Scientist: The target is a PIN domain-containing protein from Cyanophyceae: MKAIFADTFYWIALINSRDTWHLRAIEVSQELSNSPLIISDGIIDELFAYSSKRGDLMRLKVSELYKIFLKDPNIQIIFYTPEIRQKGIDLYEQRPDKGYSLVDCISMVIMKEIGISEVLTNDKHFAQEGFTILFPE

The starting minibinder is: MTEAERILEEVKENGRKLAALIIEGIPEESKEKFEEILKDFNDTVAEIYSTYPNLTEDADDLISFYQMLMNRYVKRKEQ

Co-folded model of the target and the binder:
Amino acid sequence: MKAIFADTFYWIALINSRDTWHLRAIEVSQELSNSPLIISDGIIDELFAYSSKRGDLMRLKVSELYKIFLKDPNIQIIFYTPEIRQKGIDLYEQRPDKGYSLVDCISMVIMKEIGISEVLTNDKHFAQEGFTILFPE
Amino acid sequence: MTEAERILEEVKENGRKLAALIIEGIPEESKEKFEEILKDFNDTVAEIYSTYPNLTEDADDLISFYQMLMNRYVKRKEQ
């Protein structure tokens, strides 16, 4: 199975039943039940930031997601190294007109280094860099 | 603590217990315990729908979340 990078967008769509993409993300998650997923330190930090002021139940769900990330053998966490972070900062600087976040830049660096091209996101920034986004609309 | 706050804490605690068993695929030795916790969870949700309509969205969110976990980690028995 080809690995897929799972952006913060995907996890939020899954855990927030009021998210516009919720039903589509549920469908996609079922289609990908055996596919290896890759996430990073940055994705985890964004999820906890997202939930922090959205109520006790959203905070519970993100905490449960983190336990899943640690235990599910199909989910691999890539931890930032100084080298990967610097490469992300380099990309951030090389694209001054694009508005990429550092988390996105580091995600793109990770994807390029491990040789994956597909990402669970609707963020056109990934498509601009030649990646295939799995929520194109 | 208000009764609405108490019910919310109860559904959260039952949810944590459900998730712990679901992530492991609901091992055979845990099935009876899982059913007991599920009954408590469903009873609390029913009370929310009938008595605490301001918590209905929270209950719907939790049900959706645990259904997603069930679909991912627990195979259907009648395939």
């Amino acid at each position: 199975m080809k690995a897929i990078f799972a952006d913060t967008f995907y996890w939020i769509a899954l855990i927030n039943s009021r998210d516009t993409w919720h039903l589509r993300a549920i469908e996609v998650s079922q289609e990908l039940s055996n596919s290896p997923l890759i996430i990073s330190d940055g994705i985890i930090d964004e999820l906890f930031a997202y939930s922090s002021k959205r109520g006790d139940l959203m905070r519970l769900k993100v905490s449960e997601l983190y336990k899943i990330f640690l235990k599910d053998p199909n989910i691999q966490i890539i931890f930032y190294t100084p080298e990967i972070r610097q490469k992300g900062i380099d990309l951030y600087e090389q694209r001054p007109d694009k508005g990429y976040s550092l988390v996105d830049c580091i995600s793109m660096v990770i994807m390029k280094e491990i040789g994956i091209s597909e990402v669970l996101t609707n963020d056109k920034h990934f498509a601009q860099e030649g990646f295939t986004i799995l929520f194109p609309e | 603590m208000t009764e609405a706050e108490r019910i919310l804490e109860e559904v959260k605690e039952n949810g944590r217990k459900l998730a712990a068993l679901i992530i492991e695929g609901i091992p055979e030795e845990s099935k009876e315990k899982f059913e007991e916790i599920l009954k408590d969870f469903n009873d609390t949700v029913a009370e929310i729908y009938s008595t605490y309509p301001n918590l209905t969205e929270d209950a719907d969110d939790l049900i959706s979340f645990y259904q997603m976990l069930m679909n991912r980690y627990v195979k259907r028995k009648e395939q």

Where do they meet?

Colleague: Binder helices 1 and 3 cover a largely helical site. Target L14, I15, I26, L57, L60 and I68 offer nonpolar surface, while target R18, D56 and D72 form salt bridges. All structures and outcomes here are computed predictions, unverified by measurement.

Scientist: With the starting design as the reference, how do the binder mutations D58I and D61T affect recognition?

Colleague: Predicted recognition suffers greatly, with no reliable pose. On helix 3, D58 rests against target L57 and D61 hydrogen-bonds to target S17. Their beta-branched replacements may suit the helix poorly.

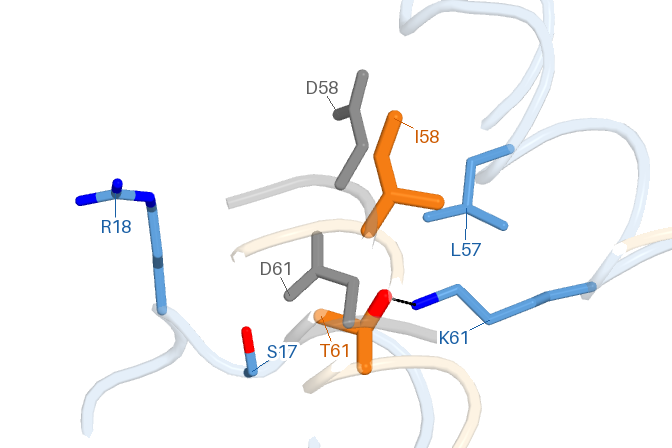
D58I and D61T near target S17, R18, L57 and K61, with old side chains gray, new ones orange and target residues blue. Each close-up shows one of several predicted models, with close polar atoms joined by dashes; the text counts only contacts that most of the models share.

Scientist: Are E57F and Y66F bad news for binding?

Colleague: Yes, very bad news in the predictions, which leave the pose uncertain. Phenylalanine cannot replace binder E57's salt bridge with target R18, and binder Y66, which grazes target L60, loses its hydroxyl. Either could matter.

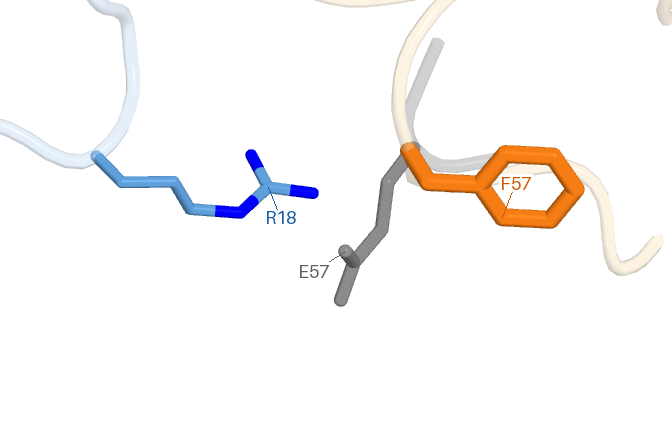
E57F beside target R18.

Scientist: Your verdict on L8M, K12M, F65Q and L69M: help, hindrance or neither?

Colleague: A large predicted hindrance, without a dependable pose. Binder L8 has no stable contact, but K12 pairs with target D56, F65 packs against target I15, K61 and E64, and L69 meets target I68. Trading an aromatic ring for polar glutamine is one plausible cost.

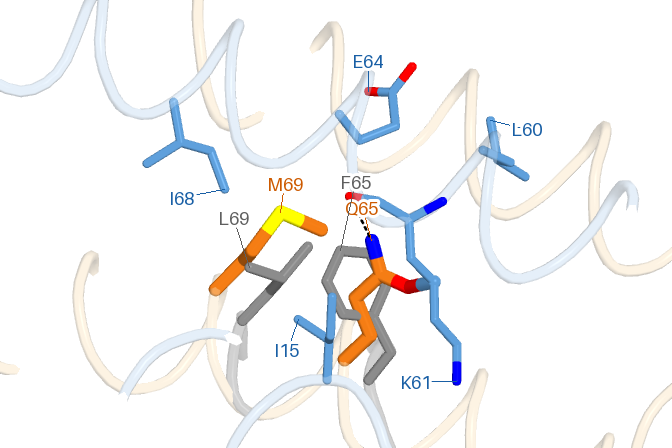
F65Q and L69M near target I15, K61, E64 and I68.

Scientist: What do L8Q, K12L and L62A do to recognition?

Colleague: Predicted recognition looks essentially the same, so the reference stays. Binder Q8 remains out of contact, L12 gives up the salt bridge to target D56, and A62 still reaches target L57. A new hydrogen bond from binder Y66 to target E64 may compensate.

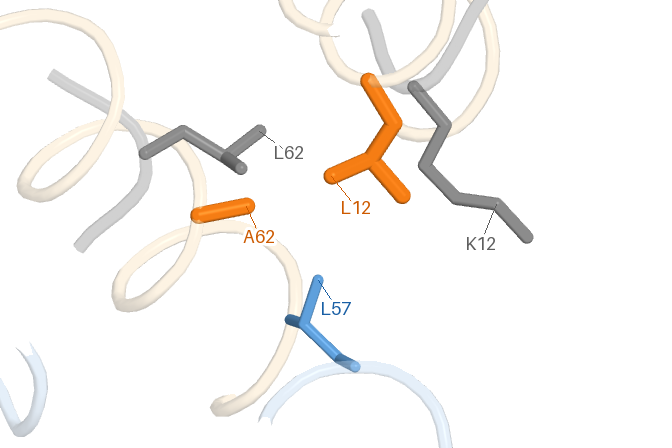
K12L and L62A beside target L57, with the old binder laid onto the new pose.

Scientist: Is the step with K12L, M68G and R72K bad news?

Colleague: Yes, predicted binding is far worse, with no clear placement. K12L was just tolerated, so suspicion falls on helix 3. Glycine removes M68's packing against target L14 and I26, and lysine may not reproduce R72's salt bridge with target D72.

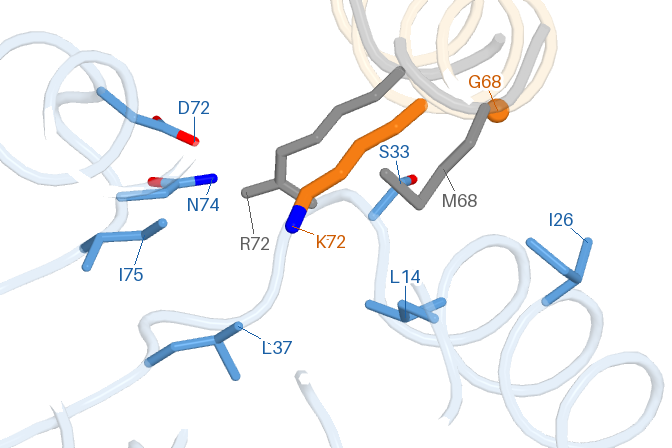
M68G and R72K near target L14, I26 and D72.

Scientist: How do you judge E57R, F65T, M68F and N71I?

Colleague: A major predicted hindrance, and the pose is unresolved. Binder R57 could repel target R18, threonine offers less packing surface than F65, and a rigid ring may fit worse than flexible M68. Binder N71 only brushes target Q30.

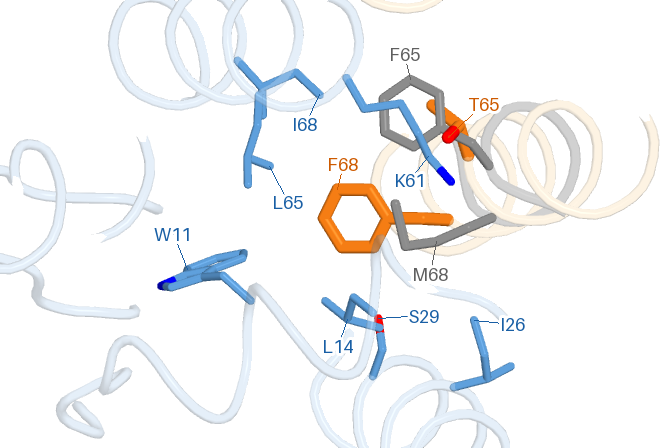
F65T and M68F near target L14, I26, K61 and I68.

Scientist: How does recognition respond to L8Q, E57M, D61H and F65A?

Colleague: It is expected to suffer badly, with no trustworthy pose. The binder gives up the acids facing target R18 and S17, plus the ring against target I15, so the causes cannot be separated.

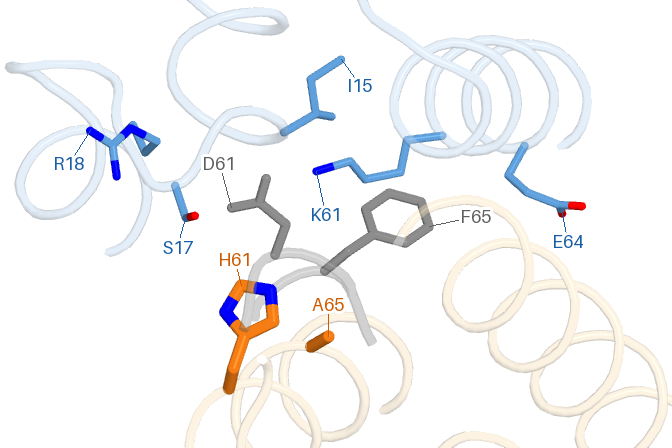
D61H and F65A near target I15, S17, R18 and K61, with the variant laid onto the earlier design's pose.

Scientist: Do R16L, L62F and M68V spell trouble?

Colleague: Yes, modelled binding is much worse and no convincing pose emerges. Binder R16 lies on target L60, and L62 on target L57, where phenylalanine may be too bulky. Valine at 68 may be too short to reach target L14 and I26.

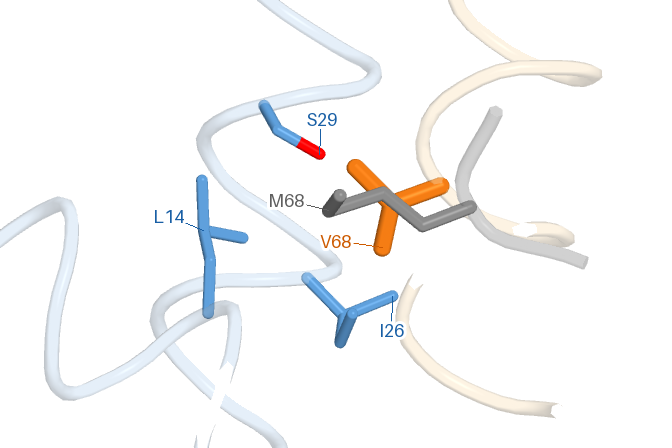
M68V near target L14, I26 and S29.

Scientist: Are L8H and G15L a help, a hindrance or neither?

Colleague: A large predicted help, and this becomes the reference. Neither helix 1 position had a stable contact. Now H8 hydrogen-bonds to target D56 and packs against it and L57, while L15 meets target L60, K61 and E64. The pose shifts, bringing binder A19 onto target E64 and binder I22 onto target I68. Leucine probably fills empty space and steadies the helix, though the mutations share the credit.

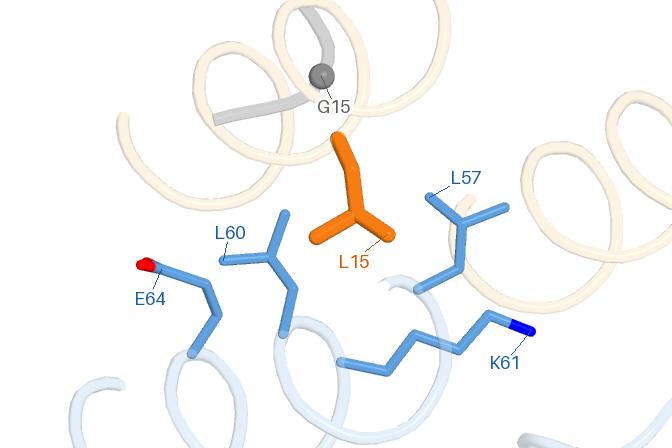
G15L near target L57, L60, K61 and E64.

Scientist: What is the effect of I22L and M68G on recognition?

Colleague: Predicted recognition falls sharply, leaving no reliable pose. I22L reshapes the contact with target I68. M68G removes a side chain that now nestles against target L14, I15 and L65, probably leaving a cavity.

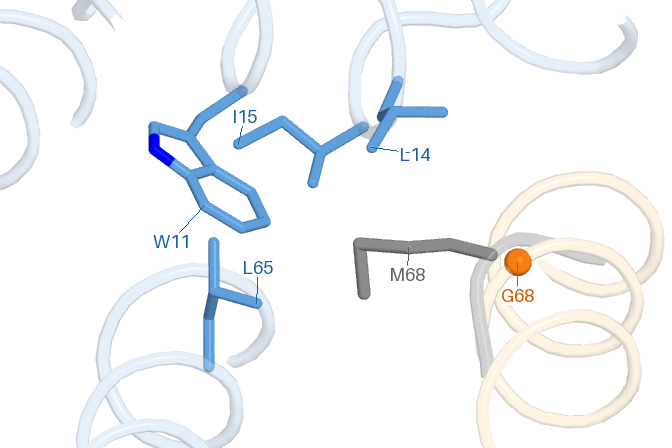
M68G near target W11, L14, I15 and L65.

Scientist: Are K12L, L15F, A19G and Q67E bad news?

Colleague: Yes, very bad for computed binding, and the placement is uncertain. Binder F15 may crowd target L60, K61 and E64. The salt bridge to target D56 and the methyl against target E64 also go, while binder Q67 only skims target H22 and I26.

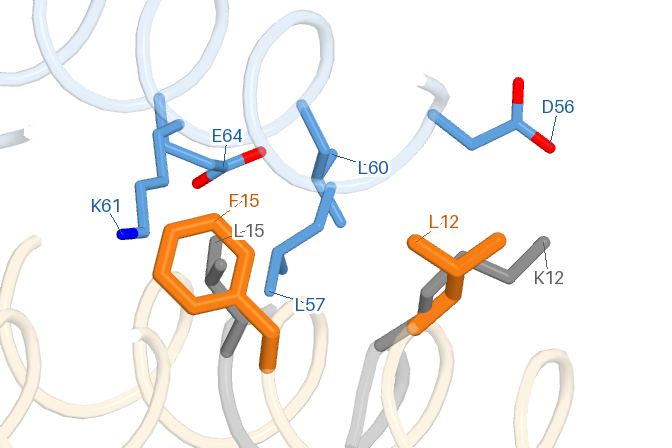
K12L and L15F near target D56, L57, L60, K61 and E64.

Scientist: And your verdict on I23R, A59Q and R76W?

Colleague: A predicted help, giving a new reference. Binder R23 keeps isoleucine's packing against target K67, I68 and K71 and adds a salt bridge to target E64, despite the like charge of K67. Binder positions 59 and 76 lacked stable contacts; now Q59 grazes target L57 and W76 rests on target P73, a good partner for a flat ring. As the pose shifts, binder D58 pairs with target R18, though binder L15 leaves target L60 and K61.

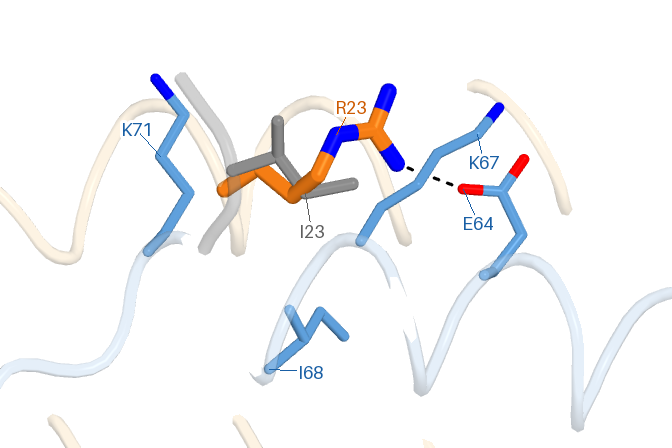
I23R near target E64, K67, I68 and K71.

Scientist: How does recognition fare with R23K and Y73V?

Colleague: It suffers greatly in the predictions. Binder K23 loses arginine's packing and salt bridge but stays near positive target K67. Binder V73 loses tyrosine's packing on target I68 and D72 and its hydrogen bond to D72. The pose moves, and binder H8 loses target D56 and L57, so the damage appears to spread.

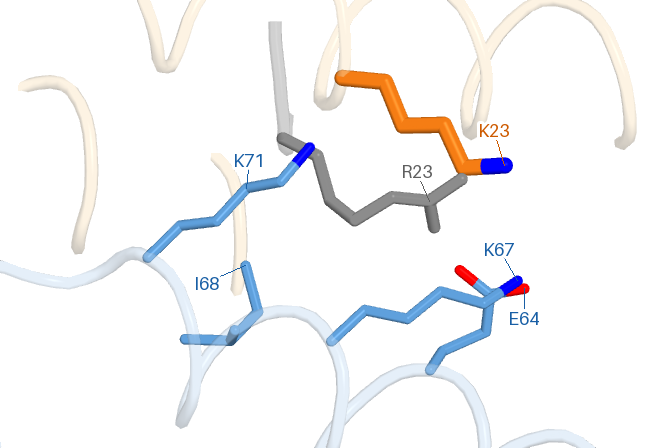
R23K near target E64, K67, I68 and K71.

Scientist: Are A19G, R23E, P27V and L62S bad news?

Colleague: No, good news for predicted binding, and this becomes the reference. Binder E23 packs against target E64, K67 and K71 and forms a salt bridge with K71, although it sits near the like charge of E64. This mixed patch seems to accept either charge. Binder G19 and S62 keep only faint contact with target E64 and L57, respectively, and V27 just reaches target K71. Binder L15 regains target L60. Removing a proline may also steady helix 1.

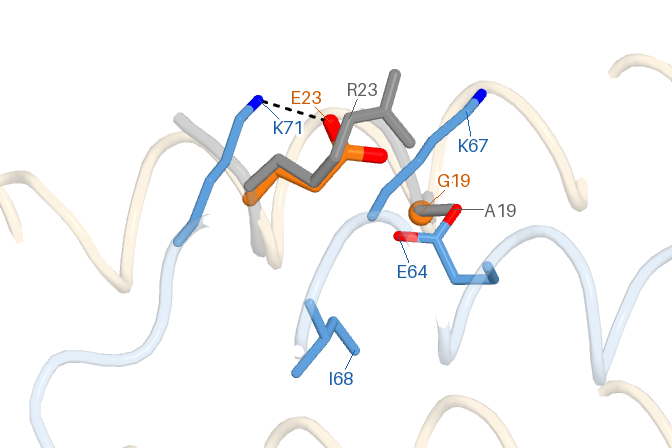
R23E and A19G near target E64, K67, I68 and K71.

Scientist: Help, hindrance or neither for E9F and R16Y?

Colleague: Neither, really, as modelled, so the reference stays. Binder F9 removes a like charge near target D56 but finds no stable contact. Binder Y16 lies on target L60, just as arginine does.

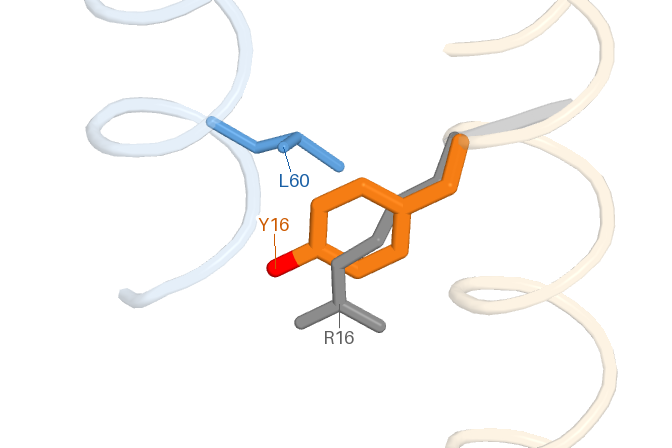
R16Y beside target L60.

Scientist: What happens to recognition with R16I and I22Y?

Colleague: It is predicted to suffer severely. Binder I16 still meets target L60, and Y22 still meets target I68, so those contacts alone do not explain it. Elsewhere, binder L15 loses target L60, I26 loses target I68, and R72 loses its salt bridge with target D72. The larger tyrosine may disturb the fit.

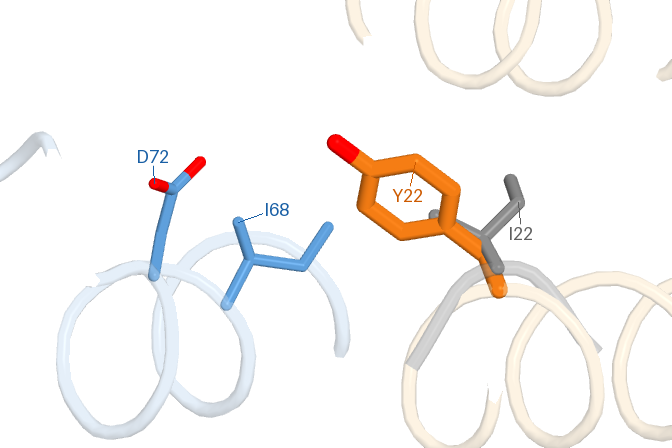
I22Y near target I68 and D72.

Scientist: Which design comes out best overall?

Colleague: The one carrying L8H, G15L, A19G, I23E, P27V, A59Q, L62S and R76W, with a confidently modelled interface and far better predicted binding than the start: MTEAERIHEEVKENLRKLGALIEEGIVEESKEKFEEILKDFNDTVAEIYSTYPNLTEDQDDSISFYQMLMNRYVKWKEQ

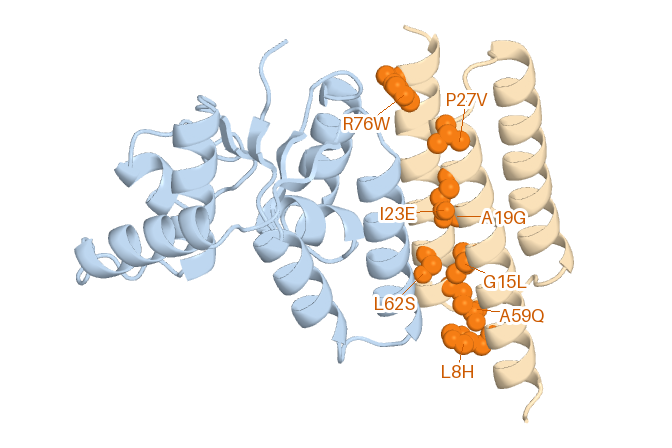
The final complex, with the target pale blue, the binder pale orange and side chains that differ from the start as orange spheres.

Scientist: So what does this target want from a binder?

Colleague: The predictions favor nonpolar packing from both helices: binder L15 on target L60, I22, I26 and L69 on target I68, F65 on target I15 and L65, and M68 on target L14 and I26. Around that core they favor matched polar partners: binder H8 and K12 for target D56, D58 for R18, D61 for S17, E23 for K71, and R72 and Y73 for D72. Binder W76 extends the interface to target N34 and P73.

They tolerate small residues at binder position 62 and varied charge at 23. They argue against replacing binder F65, M68, D61 or I22, or shrinking Y73, since every step doing so fares far worse. Mutations always come in groups here, so each position's own contribution remains an inference.